Target, dihydroneopterin aldolase from Sphingomonadaceae: MPLQLKAAADRRPAAAVEPRRIEMTQKIIVRDIRLAADIGVYAHEIGRLQALTVHVALQVLAQKSDRLADTIDYNVIVAHASALATQRIDLIETFAQRLALACLDHPPVLEVEVQVEKPGALANGMASAQVVMKAL

Starting binder, an antibody Fv: VH: QVQLVQSGAEVKKPGSSVKVSCKASGGSLLLFETSWVRQAPGQGLEWMGGILHFLGTTNYAQKFQGRVTITADESSAYMELSSLRSEDTAVYYCATGYILSPGNTFTYWGQGTLVTVSS VL: DIQMTQSPSTLSASVGDRVTITCRASQNIYSYLAWYQQKPGKAPNLLIYKASTLHTGVPSRFSGSGSGTEFTLTISSLQPDDLATYYCQQLFRGPTFGQGTKVEVK

The predicted pose of the binder on its target:
């Protein structure tokens, strides 16, 4: 039998008995994915590969161990973007949506943010599309 | 591997509507695009339209714009064709492809649904 | 909509013959073209995508070529199992099919 403290209203401070709450947000960020894609709707764009720069940020469940199988491999994210770049897609918004969907389809992923930059879209400035998707 | 099961054959009168369903056997179509393709007797394949399941985004062939409505949920797609005419008699197929499949859309096909329109 | 025109409509050839089917698009579709095989009473099967890439499990006697507006499906040595109708499909915008080519083995 464990020894029970006789002052067991146990005035070890009730505040010291209360467990500390720690919340953790864990993100995996893959930036500067450089792609050549057939994207855009103007005649001068169609059939020509356009440079895209893609950034992906994933909010993930903390992995159970120091093992790749318990998390998402960032090479898979790059592979998704590369596969999508082989499709004909009219709008960078659509590109971003499809990439976000593919990334969200991995069990540890809770939220995905995709940004697609099209540096050649404007004579002055840069066009970009951003999509955030959250698993509910 | 995705298996697609379609609803059964239907006989319809001119001027009515038909709704054909397409369901993934034991799986999700959430990350798939599903298209509807019809084939009149002795004729070729004719694309009618498609839907991205997750977003509900649709695209329709110009010929069917205004008569066809494609809807979807996580495991199924539906095609409704209104104002039926005798020339709408055909086998109606659903066909799906994963959103990342390079250069293609129609990897998996349902068995087809015969719709007969007769007066 | 982009119109796809196949030729010939019907083709009859002997076992072992080289068979060629042509598909023409009403506008430039670059390489966004697929080929399908349909046997009687069955749903179509994907053969080739992106004009020239063979789908998994398709025999190597099938090949595709072309870009822009003119595309070709070739069967290098026709087999009895190749009795079918073949369809091209553009995947550039609002996918549309060719009218089909029925291949008969003599």
């Amino acid at each position: 039998m464990p020894l029970q403290l006789k002052a067991a209203a146990d005035r070890r401070p009730a505040a010291a008995v209360e467990p500390r709450r720690i919340e953790m947000t864990q993100k995996i960020i893959v930036r500067d994915i450089r792609l050549a894609a057939d994207i855009g709707v103007y005649a001068h764009e169609i059939g020509r590969l356009q440079a895209l720069t893609v950034h992906v940020a994933l909010q993930v469940l903390a992995q159970k161990s120091d093992r790749l199988a318990d998390t998402i491999d960032y090479n898979v994210i790059v592979a998704h973007a590369s596969a999508l770049a082989t499709q004909r897609i009219d709008l960078i918004e659509t590109f971003a949506q499809r990439l976000a969907l593919a990334c969200l389809d991995h069990p540890p992923v809770l939220e995905v943010e995709v940004q697609v930059e099209k540096p050649g879209a404007l004579a002055n400035g840069m066009a970009s599309a951003q999509v955030v998707m959250k698993a509910l | 591997q995705v298996q697609l099961v379609q609803s059964g054959a239907e006989v319809k009168k001119p001027g009515s509507s038909v709704k054909v369903s397409c369901k993934a056997s034991g799986g999700s179509l959430l990350l798939f695009e599903t298209s509807w393709v019809r084939q009149a007797p002795g004729q070729g394949l004719e694309w009618m339209g498609g839907i991205l399941h997750f977003l509900g985004t649709t695209n329709y062939a110009q010929k069917f714009q205004g008569r066809v409505t494609i809807t979807a949920d996580e495991s199924s797609a539906y095609m409704e064709l209104s104002s039926l005419r005798s020339e709408d008699t055909a086998v109606y197929y659903c066909a799906t492809g994963y959103i990342l499949s390079p250069g293609n859309t129609f990897t998996y096909w349902g068995q087809g649904t015969l719709v007969t329109v007769s007066s | 909509d982009i119109q796809m025109t196949q030729s010939p409509s019907t083709l009859s050839a002997s076992v072992g013959d080289r068979v060629t089917i042509t598909c023409r698009a009403s506008q430039n579709i670059y390489s966004y073209l697929a080929w399908y095989q349909q046997k009687p009473g069955k749903a179509p099967n994907l053969l080739i995508y992106k004009a020239s890439t063979l789908h998994t499990g398709v025999p190597s006697r099938f090949s595709g070529s072309g870009s822009g507006t003119e595309f070709t499906l070739t069967i290098s040595s026709l087999q009895p199992d190749d009795l079918a109708t073949y369809y091209c499909q553009q995947l550039f915008r609002g996918p549309t099919f060719g009218q089909g080519t029925k291949v008969e083995v003599k």

The site comprised target helix residues, including H80, L84, R98, L101 and A102, the strand residue M133, and loop residues, including D38, I46, Q87, R88 and D90. The heavy chain lay mainly against the helices and the light chain against the loops. All structures and binding outcomes here were computed, and none was measured in an assay. Numbering is sequential along each chain. Each round was built on and compared with the reference, the best design up to that point.

In the first round, heavy-chain I99→H was a predicted setback for binding. This CDR-H3 isoleucine had packed against target R98 and L101 while its backbone hydrogen-bonded to target Q87. A polar ring may suit that surface less well, but the variant could not be placed reliably.

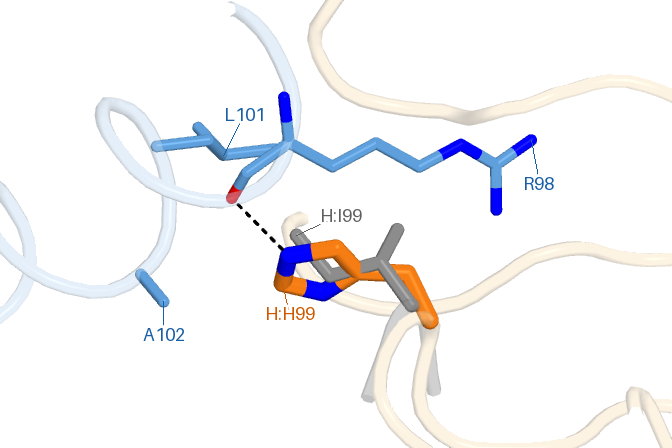
Heavy-chain I99→H near target R98, L101 and A102, with the old side chain gray, the new one orange and target residues blue. Here and below, any dashes link polar atoms that lie close in one sampled model; a bond that most other predictions lack is treated as absent in the text.

Heavy-chain S101→L, also in CDR-H3, seemed in the prediction to hurt binding. The serine had made a backbone hydrogen bond to target Q87. Leucine has the same backbone groups, so its bulk may have disturbed the loop, although the variant's position was too uncertain to tell.

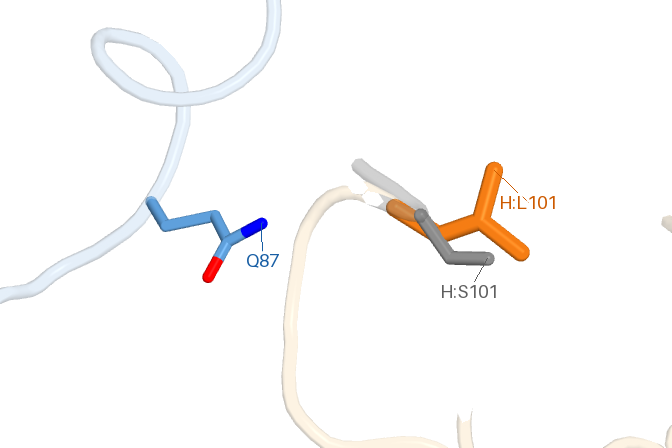
Heavy-chain S101→L near target Q87.

With heavy-chain L100→K + light-chain Y30→E, the complex was predicted to be less stable. The leucine had rested on target H80, L84 and A102, and the CDR-L1 tyrosine had covered target I46 and G47, hydrogen-bonding to the I46 backbone. Both substitutions brought charge to largely nonpolar contacts, a plausible cost, but no dependable arrangement emerged.

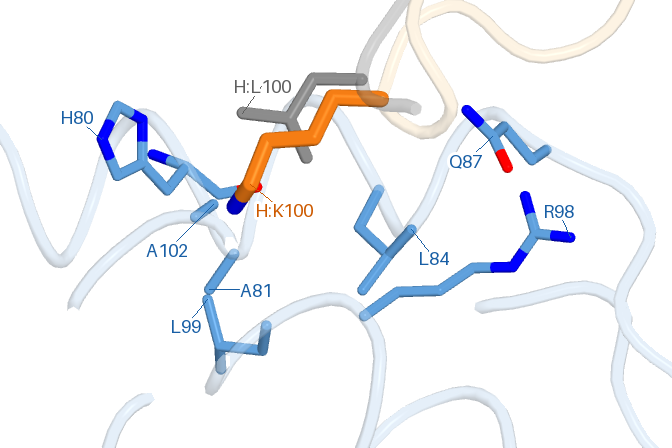
Heavy-chain L100→K, laid onto the reference pose, near target H80, L84, Q87 and A102.

Heavy-chain P102→Y + light-chain Y30→L weakened predicted binding. The CDR-H3 proline had only grazed target T86, though its rigidity may have shaped the loop, and leucine lacked the tyrosine's hydroxyl. The new contacts were unresolved, and neither substitution could be singled out.

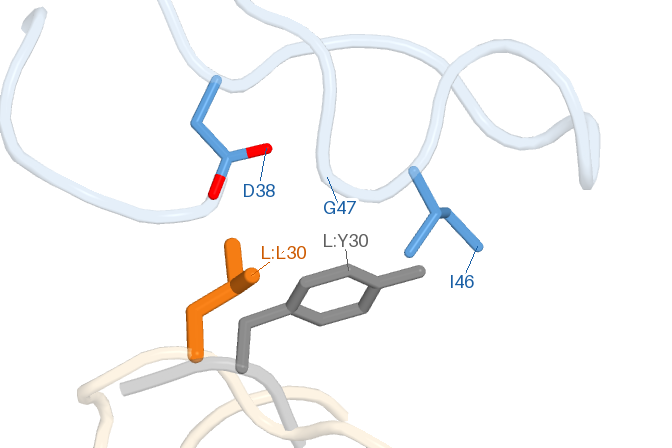
Light-chain Y30→L near target D38, I46 and G47.

Introduced together, heavy-chain F54→G + light-chain L91→A were a large predicted improvement and became part of the reference. The CDR-H2 phenylalanine had packed on target L101 and M133, whereas glycine scarcely reached L101. Light-chain position 91, in CDR-L3, made no steady target contact in either form. Heavy-chain L31 gained packing on target A102, and heavy-chain I99 lost its packing on target L101. Smaller side chains may have let the binder settle differently, but the contacts did not account for so large a gain.

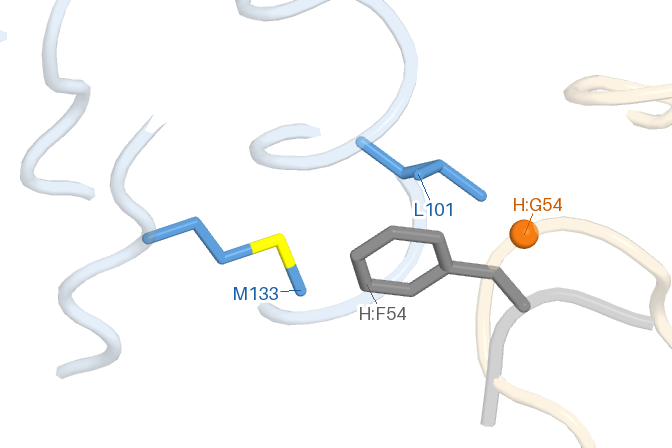
Heavy-chain F54→G near target L101 and M133.

Heavy-chain L30→Y + I99→G appeared to hurt modelled binding severely. The CDR-H1 leucine had merely brushed target L101 and D105, while the isoleucine supplied a backbone hydrogen bond to target Q87. Glycine may have loosened CDR-H3, or tyrosine crowded the edge of the site; the variant had no well-defined placement to distinguish these possibilities.

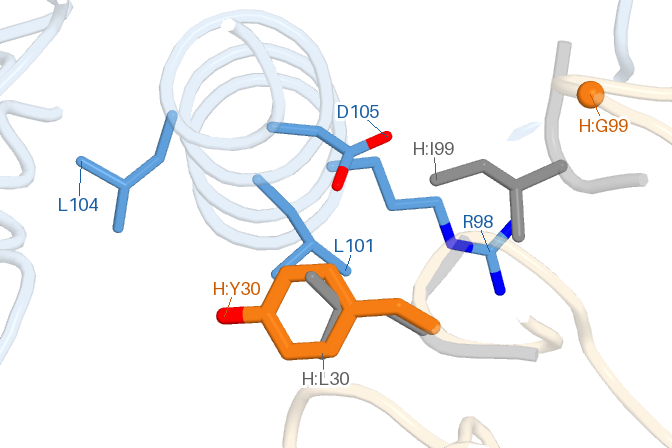
Heavy-chain L30→Y + I99→G near target R98, L101, L104 and D105.

Once the binder acquired heavy-chain E33→P + G54→S, the computed complex was much less stable. Proline removed the carboxylate that had formed a salt bridge from CDR-H1 to target R98, and could also have strained the backbone. Serine added a side chain where glycine had lain near target L101. Either could have contributed, and the binding geometry remained uncertain.

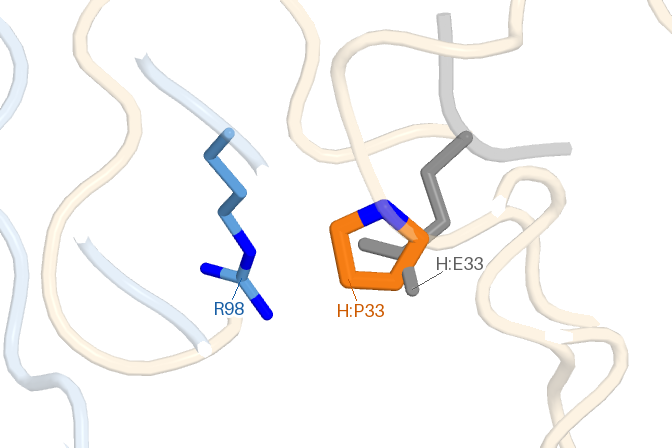
Heavy-chain E33→P near target R98.

The predicted effect of heavy-chain I99→T + light-chain Y30→F was to weaken binding greatly. Threonine kept the backbone hydrogen bond to target Q87, and phenylalanine packed on target I46 and G47 as tyrosine had. Light-chain F92 lost its packing on target I46, but such modest changes explained little of the decline. Together with the histidine and glycine variants, the result suggested a preference for isoleucine at heavy-chain position 99.

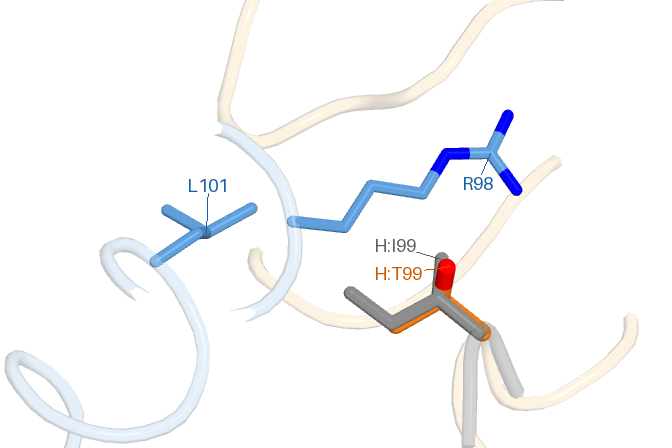
Heavy-chain I99→T near target R98 and L101.

Heavy-chain G97→R + light-chain Y30→S was a predicted improvement and was carried forward. Where the CDR-H3 glycine had made no steady contact, arginine hydrogen-bonded to target Q87, despite approaching the like charge of target R98. Serine gave up the tyrosine's packing on target I46 and G47 and only skimmed target D38. The new hydrogen bond may have outweighed that loss, or the smaller residue may itself have helped.

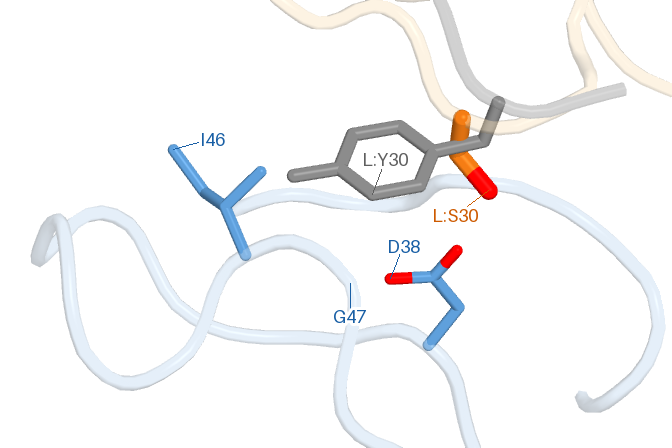
Light-chain Y30→S near target D38, I46 and G47.

Light-chain F92→A seemed to help computed binding and joined the reference. The CDR-L3 phenylalanine had packed on target I46 and R88, and alanine retained the I46 contact. Light-chain N28 gained a hydrogen bond to the target I46 backbone, light-chain S30 came to rest on I46, and heavy-chain I99 packed against target R98. Removing the ring probably let neighboring residues fit more closely.

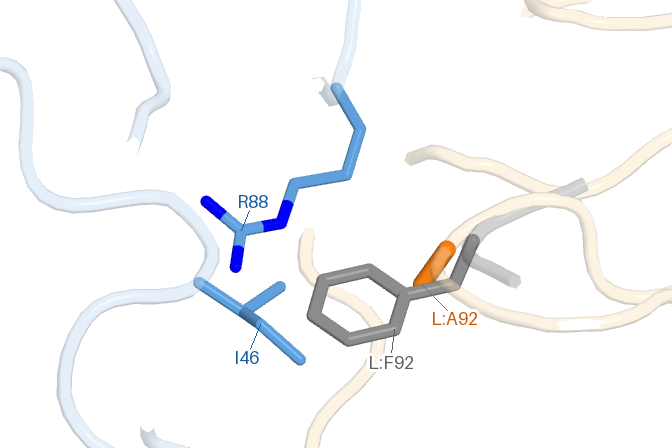
Light-chain F92→A near target I46 and R88.

Given heavy-chain L100→Y + light-chain N28→Y, the complex was expected to be far less stable. The heavy-chain tyrosine kept the leucine's packing on target H80, A83 and L84 and hydrogen-bonded to H80 and Q87, but lost A102. The light-chain tyrosine exchanged a hydrogen bond to the target I46 backbone for packing on I46. Heavy-chain I99 lost its contacts with target Q87 and R98, and heavy-chain L31 left target A102. The larger rings apparently made local contacts at the expense of the wider fit.

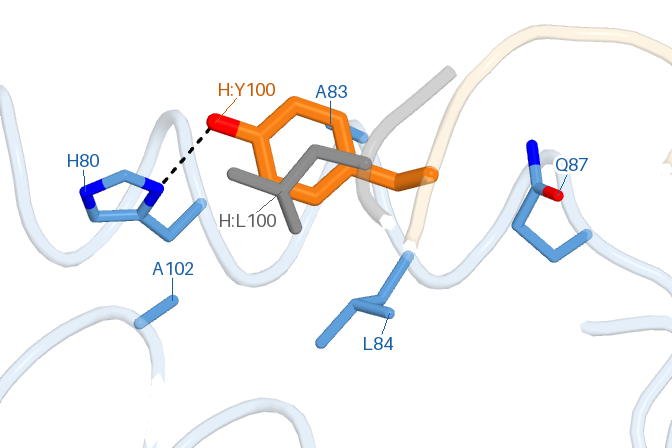
Heavy-chain L100→Y near target H80, A83, L84, Q87 and A102.

Heavy-chain S101→L + light-chain R93→I weakened modelled binding. The backbone hydrogen bond from heavy-chain position 101 to target Q87 disappeared. In CDR-L3, isoleucine packed on target I46 but gave up the arginine's salt bridge to target D90 and hydrogen bond to the target V41 backbone. Light-chain Y32 also lost its packing on target I46. The missing polar contacts were a likely cost, although S101→L had been unfavorable alone and the share due to R93→I was unclear.

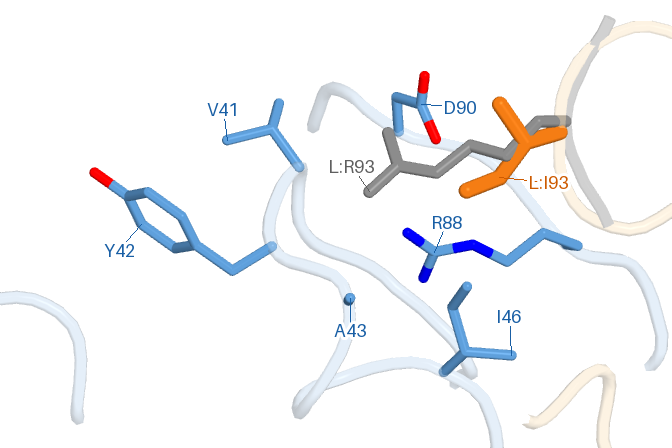
Light-chain R93→I near target V41, I46, R88 and D90.

Light-chain A91→V was a neutral change for predicted binding and was not retained. Alanine had only just reached target R88, and valine made no steady contact, though light-chain R93 gained packing on target D90. The position appeared to tolerate either small nonpolar residue.

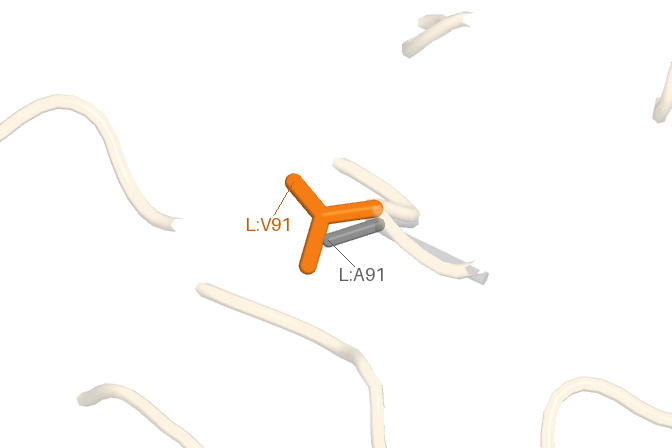
Light-chain A91→V, with no target residue close enough to be drawn.

Light-chain S31→K + R93→K seemed neutral for computed binding, and the reference stood. Light-chain position 31, in CDR-L1, had no stable target contact before or after. Lysine at light-chain position 93 preserved the salt bridge to target D90 and the hydrogen bond to the target V41 backbone, added packing on target I46 and D90, and remained near target R88. Either long, positive side chain appeared to serve.

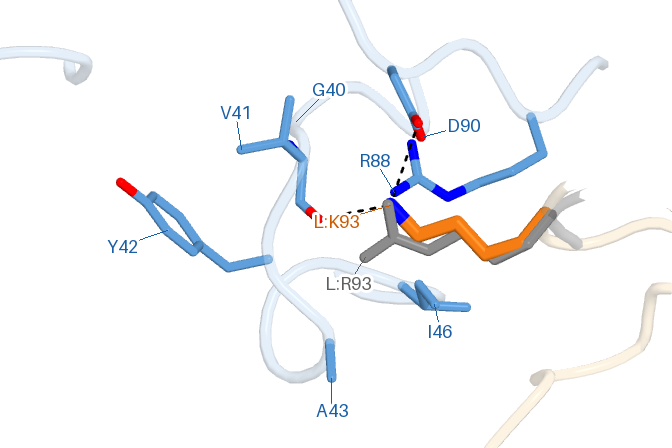
Light-chain R93→K near target V41, I46, R88 and D90.

With light-chain N28→S, the complex was predicted to be about as stable as before, and the substitution was not adopted. The shorter serine lost the asparagine's hydrogen bond to the target I46 backbone and made only glancing contact, suggesting that this CDR-L1 bond contributed little.

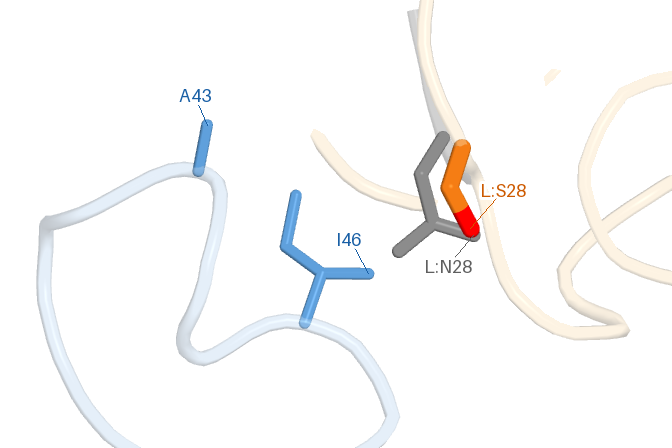
Light-chain N28→S near target A43 and I46.

The best design overall carried heavy-chain F54→G + G97→R and light-chain Y30→S + L91→A + F92→A. It was predicted to bind far better than the starting Fv, with a confidently modelled interface.

Final binder: VH: QVQLVQSGAEVKKPGSSVKVSCKASGGSLLLFETSWVRQAPGQGLEWMGGILHGLGTTNYAQKFQGRVTITADESSAYMELSSLRSEDTAVYYCATRYILSPGNTFTYWGQGTLVTVSS VL: DIQMTQSPSTLSASVGDRVTITCRASQNISSYLAWYQQKPGKAPNLLIYKASTLHTGVPSRFSGSGSGTEFTLTISSLQPDDLATYYCQQAARGPTFGQGTKVEVK

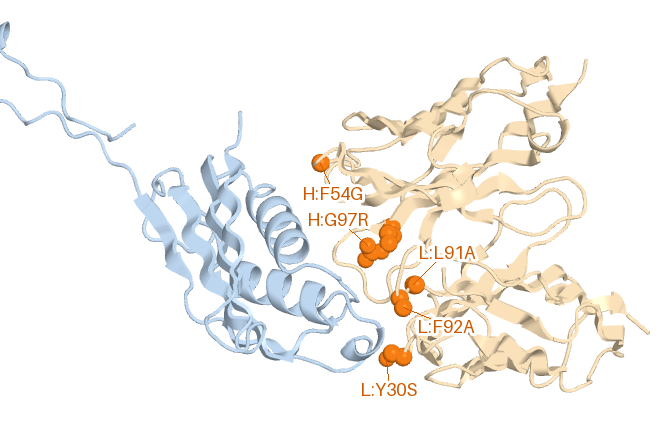
The final complex, with the target pale blue, the binder pale orange and side chains that differ from the start as orange spheres.

On the target helices, the predictions favored aliphatic side chains: heavy-chain L100 against target H80, A83, L84 and A102, heavy-chain I99 against target R98, and heavy-chain L31, L52 and L55 around target L101. Target Q87 was a focus of hydrogen bonding, from heavy-chain R97 and the backbones of heavy-chain I99 and S101. The favored designs also paired the acidic heavy-chain E33 with target R98, and a basic residue at light-chain position 93 with target D90. Light-chain Y32 and K50 hydrogen-bonded to target D38 and the target T86 backbone throughout the favored arrangement, though neither was varied.

Small residues were favored at light-chain position 92 and, on the evidence of paired substitutions, at heavy-chain position 54 and light-chain positions 30 and 91. The predictions argued against replacing heavy-chain I99, putting leucine at heavy-chain position 101 and, less directly, placing charge or an aromatic ring at heavy-chain position 100 or removing either salt bridge.